# A minibinder for a THAP4-like heme-binding beta-barrel domain

A lone arginine stands among the aromatic and acidic residues of the binding site on the target, a THAP4-like heme-binding beta-barrel domain-containing protein from Actinophytocola. All structures and binding outcomes here were computed, not measured.

Target sequence: MDELVGEWSSKASGLHHSTFEDEAFGFLASGDGWYQFSRPDYADIAYFHWRRTGPGQIELTWLAAREIFGGVVTEQSPESERPSLSYRVGEENTPLGGRTVVLRLNPAVGLASEFGLVSRTPVPMAKGDLR

Starting binder, 88 residues: MSQAERLVRIVERTLETLEGAIDAYEEFSGSDPEEERALLILLERKYRRLSRAVEENGDKFSERTQRKADEFLDRFERLIERREERQQ

Here is the predicted structure of the unmutated complex.
Amino acid sequence: MDELVGEWSSKASGLHHSTFEDEAFGFLASGDGWYQFSRPDYADIAYFHWRRTGPGQIELTWLAAREIFGGVVTEQSPESERPSLSYRVGEENTPLGGRTVVLRLNPAVGLASEFGLVSRTPVPMAKGDLR
Amino acid sequence: MSQAERLVRIVERTLETLEGAIDAYEEFSGSDPEEERALLILLERKYRRLSRAVEENGDKFSERTQRKADEFLDRFERLIERREERQQ
């Protein structure tokens, strides 16, 4: 199983306690995936296809995206870029204590470059769902 | 939209909440050391993330967004300097 497959969150597993914002990824074994930036009244969700291009290396192909603000959904066209990312997965001590499995990305897609593991059984983010 | 446009939008949304977060930190005045430490850790992580985004993509921000980002970064740096001075 690919170690990247899972659901990952920038606030998961003791990385921080916050009601502000979170960044999350779902990497599905099918090669589908999603990225979400969220806070209580706002979400920016982008769907992608991913493939491995080498050890610790992937390429994302952006698909549809959407913005949700105050309950209003705005559909976005796909991004034209196909970014290449390096990643690393490993167990780490968290800043607030405890250990968790951490995904590190370079470059970051949004603001966060480190994410704690939420689940090894990620689900697709269906159109209309919020996480 | 481009990856850069997404980043700019995310930065603008983040800046809307960071002003309140740093205000909240300054209002604690040491009343709860554990909460103060947790909030400081949160602010430091956001500072590092924003500082990197400005450094790597600052030329893509509007002048207004760049000013707001710089103001937050500067305010946090001054906050840390004052805290370190008090602890000596």
């Amino acid at each position: 199983m690919d170690e990247l497959v899972g659901e990952w969150s920038s606030k998961a597993s003791g990385l921080h306690h916050s009601t502000f914002e979170d960044e999350a990824f779902g990497f599905l074994a099918s090669g589908d995936g999603w990225y979400q930036f969220s806070r209580p009244d706002y979400a920016d969700i982008a769907y992608f296809h991913w493939r491995r291009t080498g050890p610790g290396q992937i390429e994302l192909t952006w698909l549809a995206a959407r913005e949700i603000f105050g309950g209003v959904v705005t559909e976005q066209s796909p991004e034209s870029e196909r970014p290449s990312l390096s990643y690393r997965v490993g167990e780490e001590n968290t800043p607030l204590g405890g250990r968790t499995v951490v995904l590190r990305l370079n470059p970051a897609v949004g603001l966060a470059s480190e994410f704690g593991l939420v689940s090894r059984t990620p689900v697709p983010m269906a159109k209309g769902d919020l996480r | 939209m481009s990856q850069a446009e997404r980043l700019v939008r995310i930065v603008e949304r983040t800046l809307e909440t960071l002003e309140g977060a740093i205000d909240a930190y300054e209002e604690f005045s040491g009343s709860d050391p554990e909460e103060e430490r947790a909030l400081l850790i949160l602010l430091e992580r956001k500072y590092r993330r924003l500082s990197r985004a400005v450094e790597e993509n600052g030329d893509k921000f509007s002048e207004r967004t760049q000013r707001k980002a710089d103001e937050f970064l500067d305010r946090f740096e001054r906050l840390i300097e004052r805290r370190e001075e008090r602890q000596q």

That arginine is the target's Arg39, on a strand near Tyr35 and Phe37. The binder's first helix lay across these residues, while its second helix met the target around Ser18, Ala112 and Glu114. Every mutation below was made in the binder, and each variant was built on, and compared with, the best design so far.

1. Ile10Val + Lys46His + Arg49Tyr changed both helices. Ile10, in the first, rested on the target's Tyr35, Phe37 and Leu111. In the second, Lys46 formed a salt bridge with the target's Glu21, and Arg49 formed one with Glu114 while touching Leu111 and Ala112. The variant ranked far lower and was discarded. It could not be placed reliably on the target, so no new contacts could be read and no single mutation blamed.

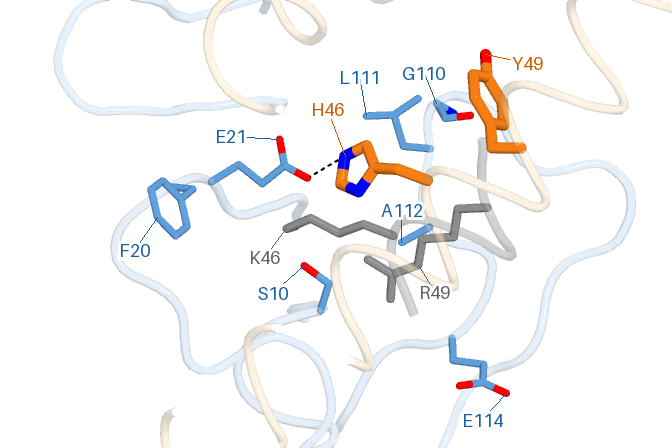
Arg49Tyr and Lys46His near the target's Glu21, Leu111 and Glu114, with old side chains gray, new ones orange and target residues blue. The close-ups each come from a single predicted structure, whose polar contacts are dashed; some don't hold up in repeat predictions, and the text doesn't count them.

2. Gln3Ala + Thr14Ser shortened first-helix side chains. Gln3 had hydrogen-bonded through its backbone to the target's Glu81, and Thr14 had leaned on the target's Glu21 and Leu111. Predicted to bind better, this became the best design so far. Ala3 kept the backbone bond, which needs no particular side chain, and Ser14 gained a hydrogen bond to Glu21. That polar pairing may have helped, though neither mutation was tested alone.

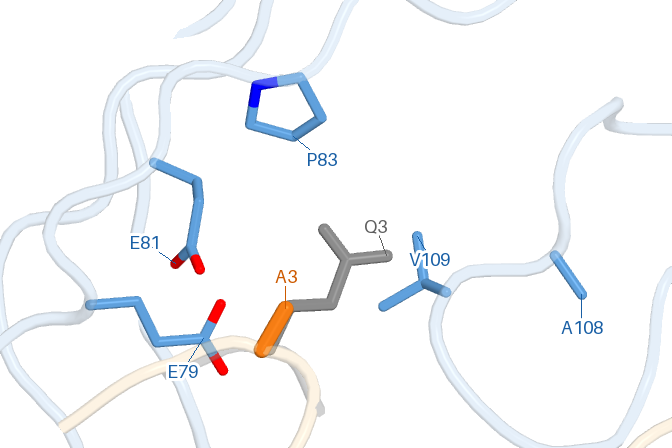
Gln3Ala beside the target's Glu79, Glu81 and Pro83.

3. Ala38Lys + Arg49His altered the second helix, where Ala38 touched the target's Leu15 and Arg49 lay against Leu111 and Ala112, pairing with Glu114. The variant ranked far higher, and both mutations were carried forward. Lys38 only grazed the target's Leu96, whereas His49 kept the nonpolar contacts and hydrogen-bonded to Glu114. A compact ring may suit that spot better than a long, flexible arginine, but Lys38 could share the credit.

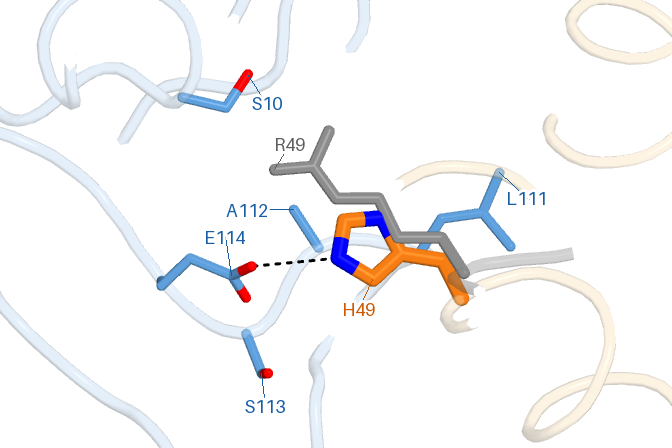
Arg49His beside the target's Leu111, Ala112 and Glu114.

4. Arg6Lys + Val11Ile came next, in the first helix. Arg6 contacted the target's Asp44 and Trp62 and formed a salt bridge with Glu79, while Val11 just reached Leu111. Binding was predicted to be worse, so the pair was dropped. Lys6 moved its salt bridge to Asp44, Ile11 settled against Leu111, and backbone bonds to the target's Ser77 and Glu81 disappeared. These shifts did not clearly explain the decline.

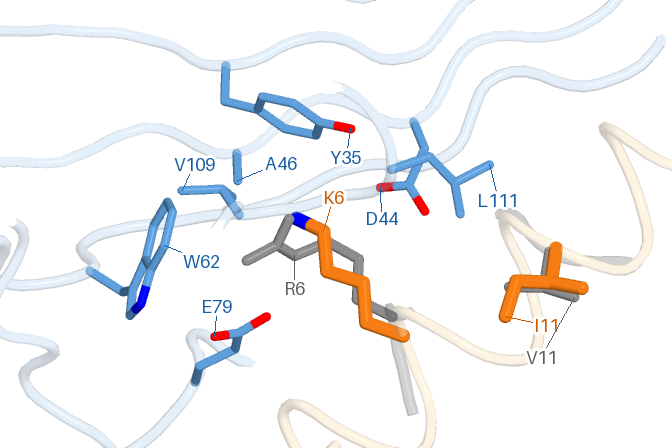
Arg6Lys and Val11Ile near the target's Asp44, Trp62, Glu79 and Leu111.

5. Ile10Glu + Arg13Glu + Ala21Leu ran along the first helix. Ile10 sat on the target's Tyr35, Phe37 and Leu111, and Ala21 on Phe20. Arg13 lay over the target's Phe37, Tyr42 and Phe69 and made a backbone hydrogen bond with Arg39, despite their like charges. This variant ranked far lower, yielded no trustworthy complex and was set aside. Burying carboxylates against nonpolar surfaces costs them their water, a plausible cause.

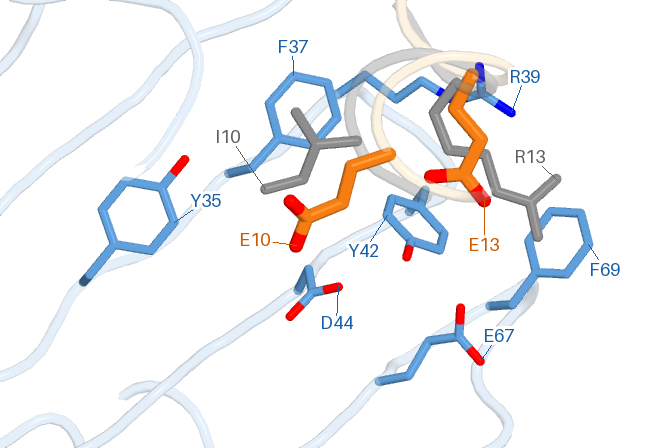
Arg13Glu and Ile10Glu, laid onto the earlier design's pose, near the target's Tyr35, Phe37, Arg39 and Tyr42.

6. Arg13Trp + Ile41Gly replaced the arginine on the target's aromatic patch and a second-helix isoleucine touching the target's Pro95. The result was predicted to bind worse and was not kept. Trp13 covered the same aromatic residues but lacked the backbone bond with Arg39, and Gly41 lost Pro95. Tryptophan's bulk or glycine's poor support for a helix could have been responsible.

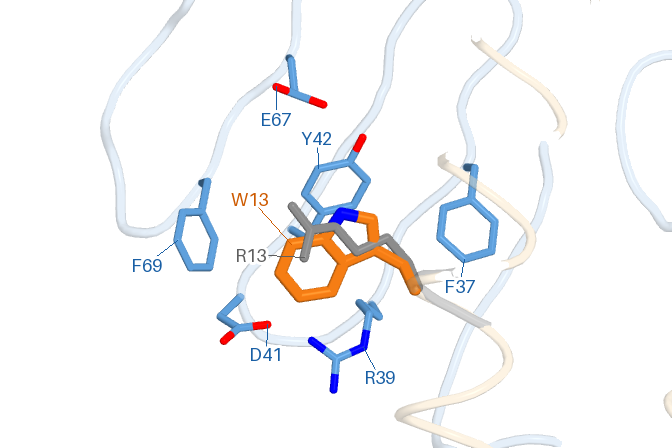
Arg13Trp among the target's Phe37, Arg39, Tyr42 and Phe69.

7. Ala3Gln + Ala21Leu enlarged Ala3, whose backbone bonded to the target's Glu81, and Ala21, which touched the target's Phe20. The ranking hardly moved, and both alanines stayed. Gln3 kept the bond and reached the target's Pro83, while Leu21 still met Phe20. Extra bulk at the ends of the first helix's contact surface apparently offered little.

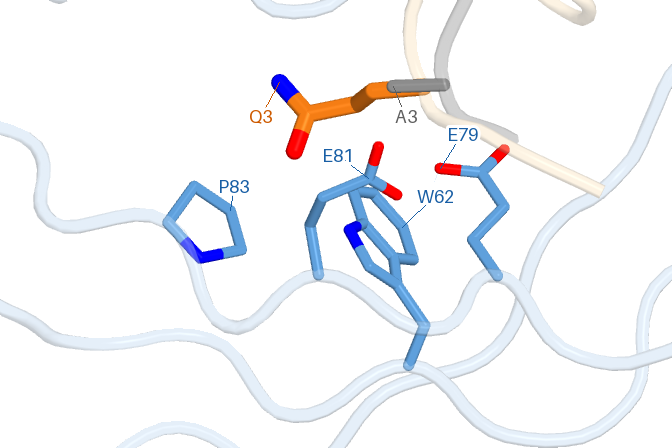
Ala3Gln near the target's Glu81 and Pro83.

8. Arg6Gln + Arg37Gln removed positive charge from both helices. Arg6 had paired with the target's Glu79, and Arg37 had hydrogen-bonded to the backbone of Pro95. Predicted binding was about the same, so the arginines remained. Gln6 hydrogen-bonded to the target's Asp44, Gln37 made no lasting contact, and the binder's N-terminus gained backbone bonds. Neither charge seemed essential.

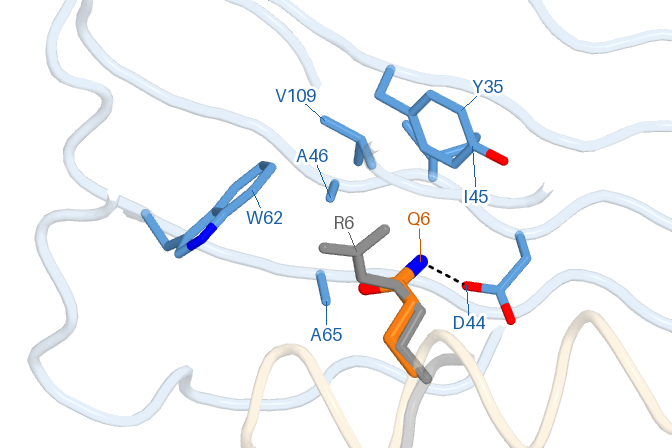
Arg6Gln near the target's Tyr35, Asp44 and Trp62.

9. Arg13His + Thr17Ser + Gly20Glu changed successive turns of the first helix. Arg13 lay on the aromatic patch close to the target's Arg39, Thr17 touched the target's Phe20, and Gly20 had no stable partner. The variant ranked higher and became the best design so far. His13 kept the contacts with Phe37, Tyr42 and Phe69. Ser17 hydrogen-bonded to the target's Glu21, Arg39 and Phe20 backbone, and the binder's Glu20 met Phe20 and formed a salt bridge with Arg39. Together they probably suited Arg39 by replacing a neighbouring positive charge with polar and acidic partners.

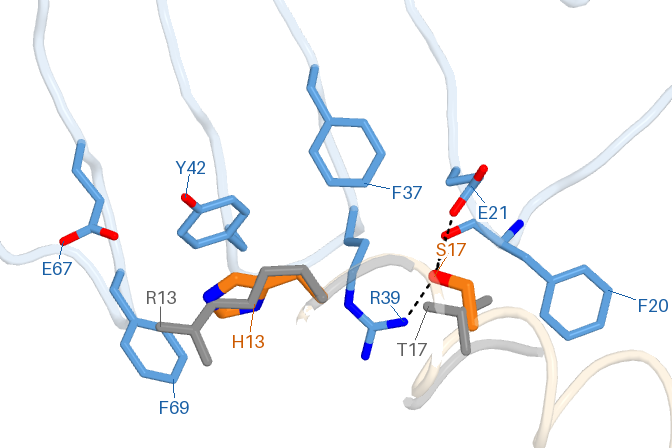
Arg13His and Thr17Ser near the target's Phe20, Glu21, Phe37 and Arg39.

10. Ile10Val + Leu15Gly trimmed Ile10, on the target's Tyr35, Phe37 and Leu111, and the binder's Leu15, which had no consistent target contact. Predicted binding was far worse, with no dependable placement, and the variant was abandoned. Glycine in mid-helix may have destabilized the binder itself, although the contacts could not show this.

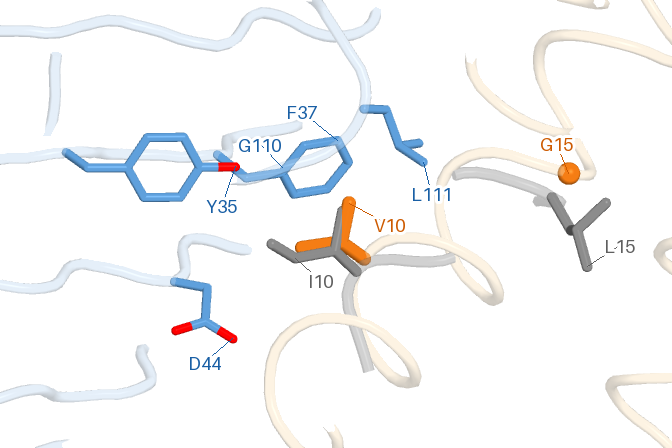
Ile10Val and Leu15Gly, with the target's Tyr35, Phe37 and Leu111.

11. Ile10Val + Leu18Asn + Ala21Leu combined the same trimming with changes at Leu18, which stayed clear of the target, and Ala21, which touched the target's Phe20. This one ranked about level and was not adopted. Val10 held Phe37 and Leu111 but lost Tyr35, and the binder's positions 17, 20 and 21 all released Phe20. Valine could therefore be tolerated, which pointed to its companion mutations in variants 1 and 10.

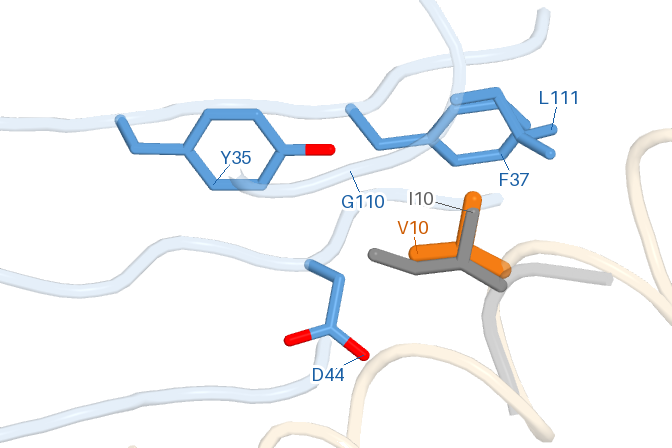
Ile10Val beside the target's Tyr35, Phe37 and Leu111.

12. Ser17Thr + His49Arg restored starting residues. Ser17 had hydrogen-bonded to the target's Phe20, Glu21 and Arg39, and His49 had rested on Leu111 and Ala112. The variant was predicted to bind far worse, so serine and histidine stayed. Thr17 lost the bond to Phe20's backbone, and Arg49 lost Ala112. Variant 11 had shed that same bond harmlessly, so, with variant 3, this suggested that His49 mattered, without isolating it.

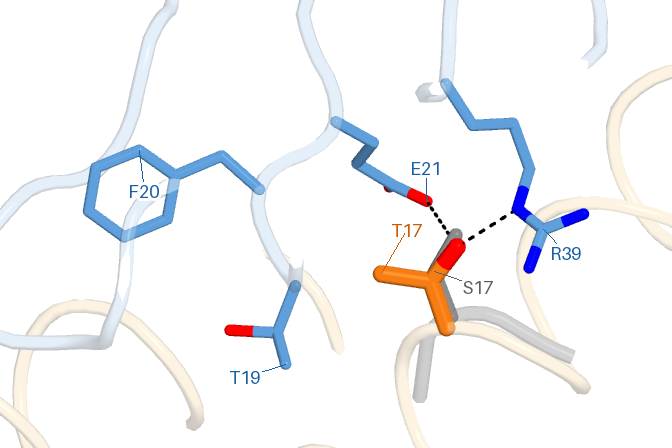
Ser17Thr beside the target's Phe20, Glu21 and Arg39.

13. Arg48Leu + Arg52Phe put nonpolar residues in the second helix, where Arg48 had paired with the target's Glu114 and Arg52 had bonded to Leu111's backbone. The ranking was essentially unchanged, and the arginines were retained. Neither replacement held on to the target, so the lost polar contacts probably contributed little.

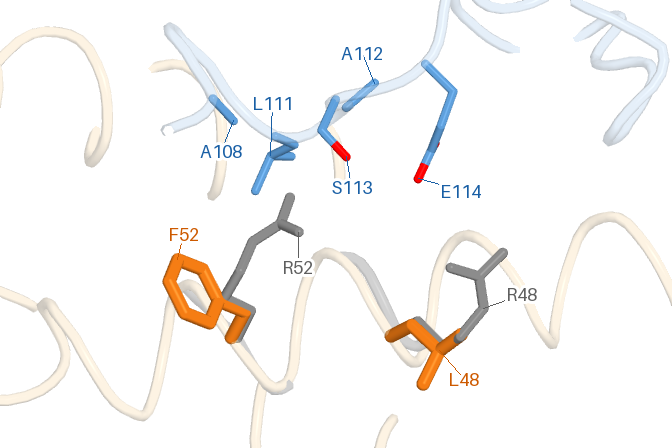
Arg52Phe and Arg48Leu near the target's Leu111 and Glu114.

14. Ile10Val + Glu27Arg + Leu42Gly altered Ile10 on its nonpolar patch, Glu27, which had no regular target contact, and second-helix Leu42, which lay on the target's His16, Ser18 and Phe20. The variant was predicted to bind about as well and was not kept. Val10 again held Phe37 and Leu111, Arg27 found no partner, and Gly42 only brushed the target's loop. New contacts, from the binder's Val11 to Leu111 and its Glu35 to the target's His17, may have compensated.

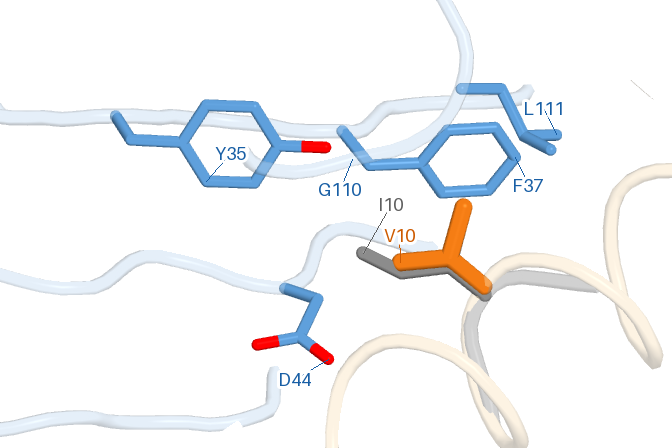
Ile10Val with the target's Tyr35, Phe37 and Leu111.

15. Ala3Gln + Arg45Leu changed Ala3, backbone-bonded to the target's Glu81, and second-helix Arg45, which touched the target's His16 and paired with Glu114. It ranked much the same, leaving the best design so far in place. Gln3 kept the bond, while Leu45 scarcely reached Glu114. This salt bridge also looked dispensable, perhaps because Arg48 offered another.

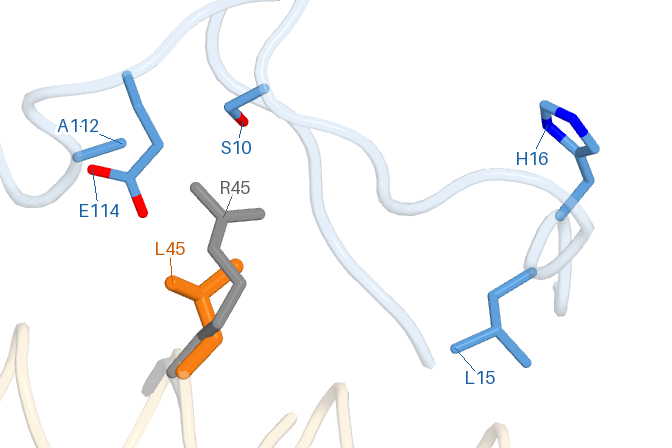
Arg45Leu near the target's His16 and Glu114.

16. Met1Asp + Ser2Asn + Ile41Val changed the N-terminus and second helix. Met1's backbone had bonded to the target's Ser77, Ser2 had skimmed Glu79 and Glu81, and Ile41 had rested on Pro95 and Leu96. Predicted binding showed no real change, and nothing was carried forward. Asp1 and Asn2 made only glancing contacts and Ala3 lost its bond to Glu81, suggesting a forgiving terminus. Val41, still branched and nonpolar, kept its partners and added the target's His16.

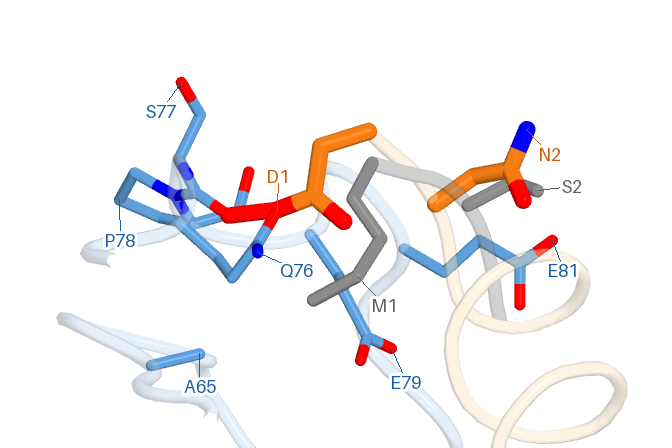
Met1Asp and Ser2Asn near the target's Ser77, Glu79 and Glu81.

17. Lys38Leu + Arg45Tyr replaced Lys38, which grazed the target's Leu96, and Arg45, which met His16 and Glu114. The variant ranked neither higher nor lower and was passed over. Leu38 settled on Leu96, and Tyr45 lay against the target's Leu15 and His16 while hydrogen-bonding to Glu114. Losses around the target's Phe20 and Glu21 may have offset these gains.

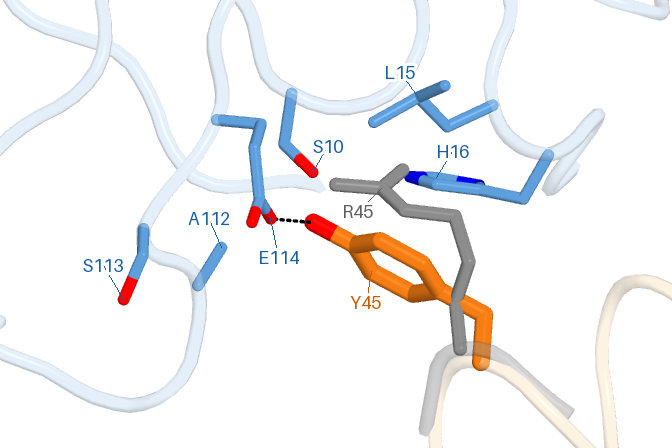
Arg45Tyr near the target's Leu15, His16 and Glu114.

18. Leu39Phe + Leu42Lys changed second-helix leucines: Leu39 just reached the target's Phe20, and Leu42 lay on His16, Ser18 and Phe20. Binding was predicted to be far worse, and the variant was rejected. Phe39 had no lasting contact, Lys42 met only the target's His17, and the binder's Ser17 slipped from Phe20. Since glycine had been tolerated at 42, the added charge or the bulkier Phe39 was a likelier cause than the missing leucine.

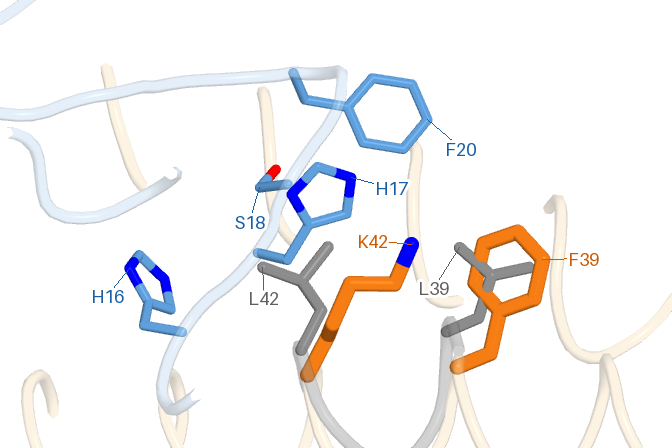
Leu42Lys and Leu39Phe near the target's His16, His17, Ser18 and Phe20.

The best design overall was variant 9, carrying Gln3Ala + Arg13His + Thr14Ser + Thr17Ser + Gly20Glu + Ala38Lys + Arg49His. It ranked far higher than the start, with a confidently modelled interface.

Final binder: MSAAERLVRIVEHSLESLEEAIDAYEEFSGSDPEEERKLLILLERKYRHLSRAVEENGDKFSERTQRKADEFLDRFERLIERREERQQ

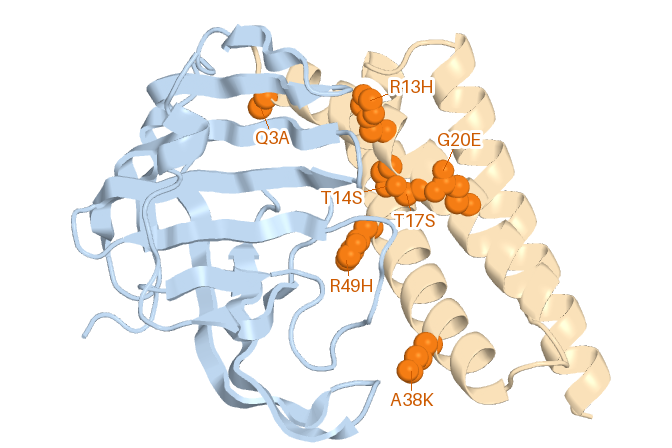
The whole final complex, with the target pale blue, the binder pale orange and side chains that differ from the start as orange spheres.

The predictions favored a first helix with a branched nonpolar residue at position 10, against the target's Phe37 and Leu111, and histidine at 13, on the aromatic patch. They favored serines at 14 and 17 for hydrogen bonds to the target's Glu21, and glutamates at 16 and 20 to pair with its Arg39. On the second helix they favored histidine at 49, against the target's Leu111 and Ala112, and accepted isoleucine or valine at 41, beside Pro95 and Leu96. The N-terminus and the arginines at 37, 45, 48 and 52 were more forgiving.

The predictions argued against acids at binder positions 10 and 13, tryptophan at 13, glycine at 15 or 41, lysine at 42 with phenylalanine at 39, and restoring Thr17 with Arg49. Because mutations always came in groups, these preferences are inferences from the combinations tried.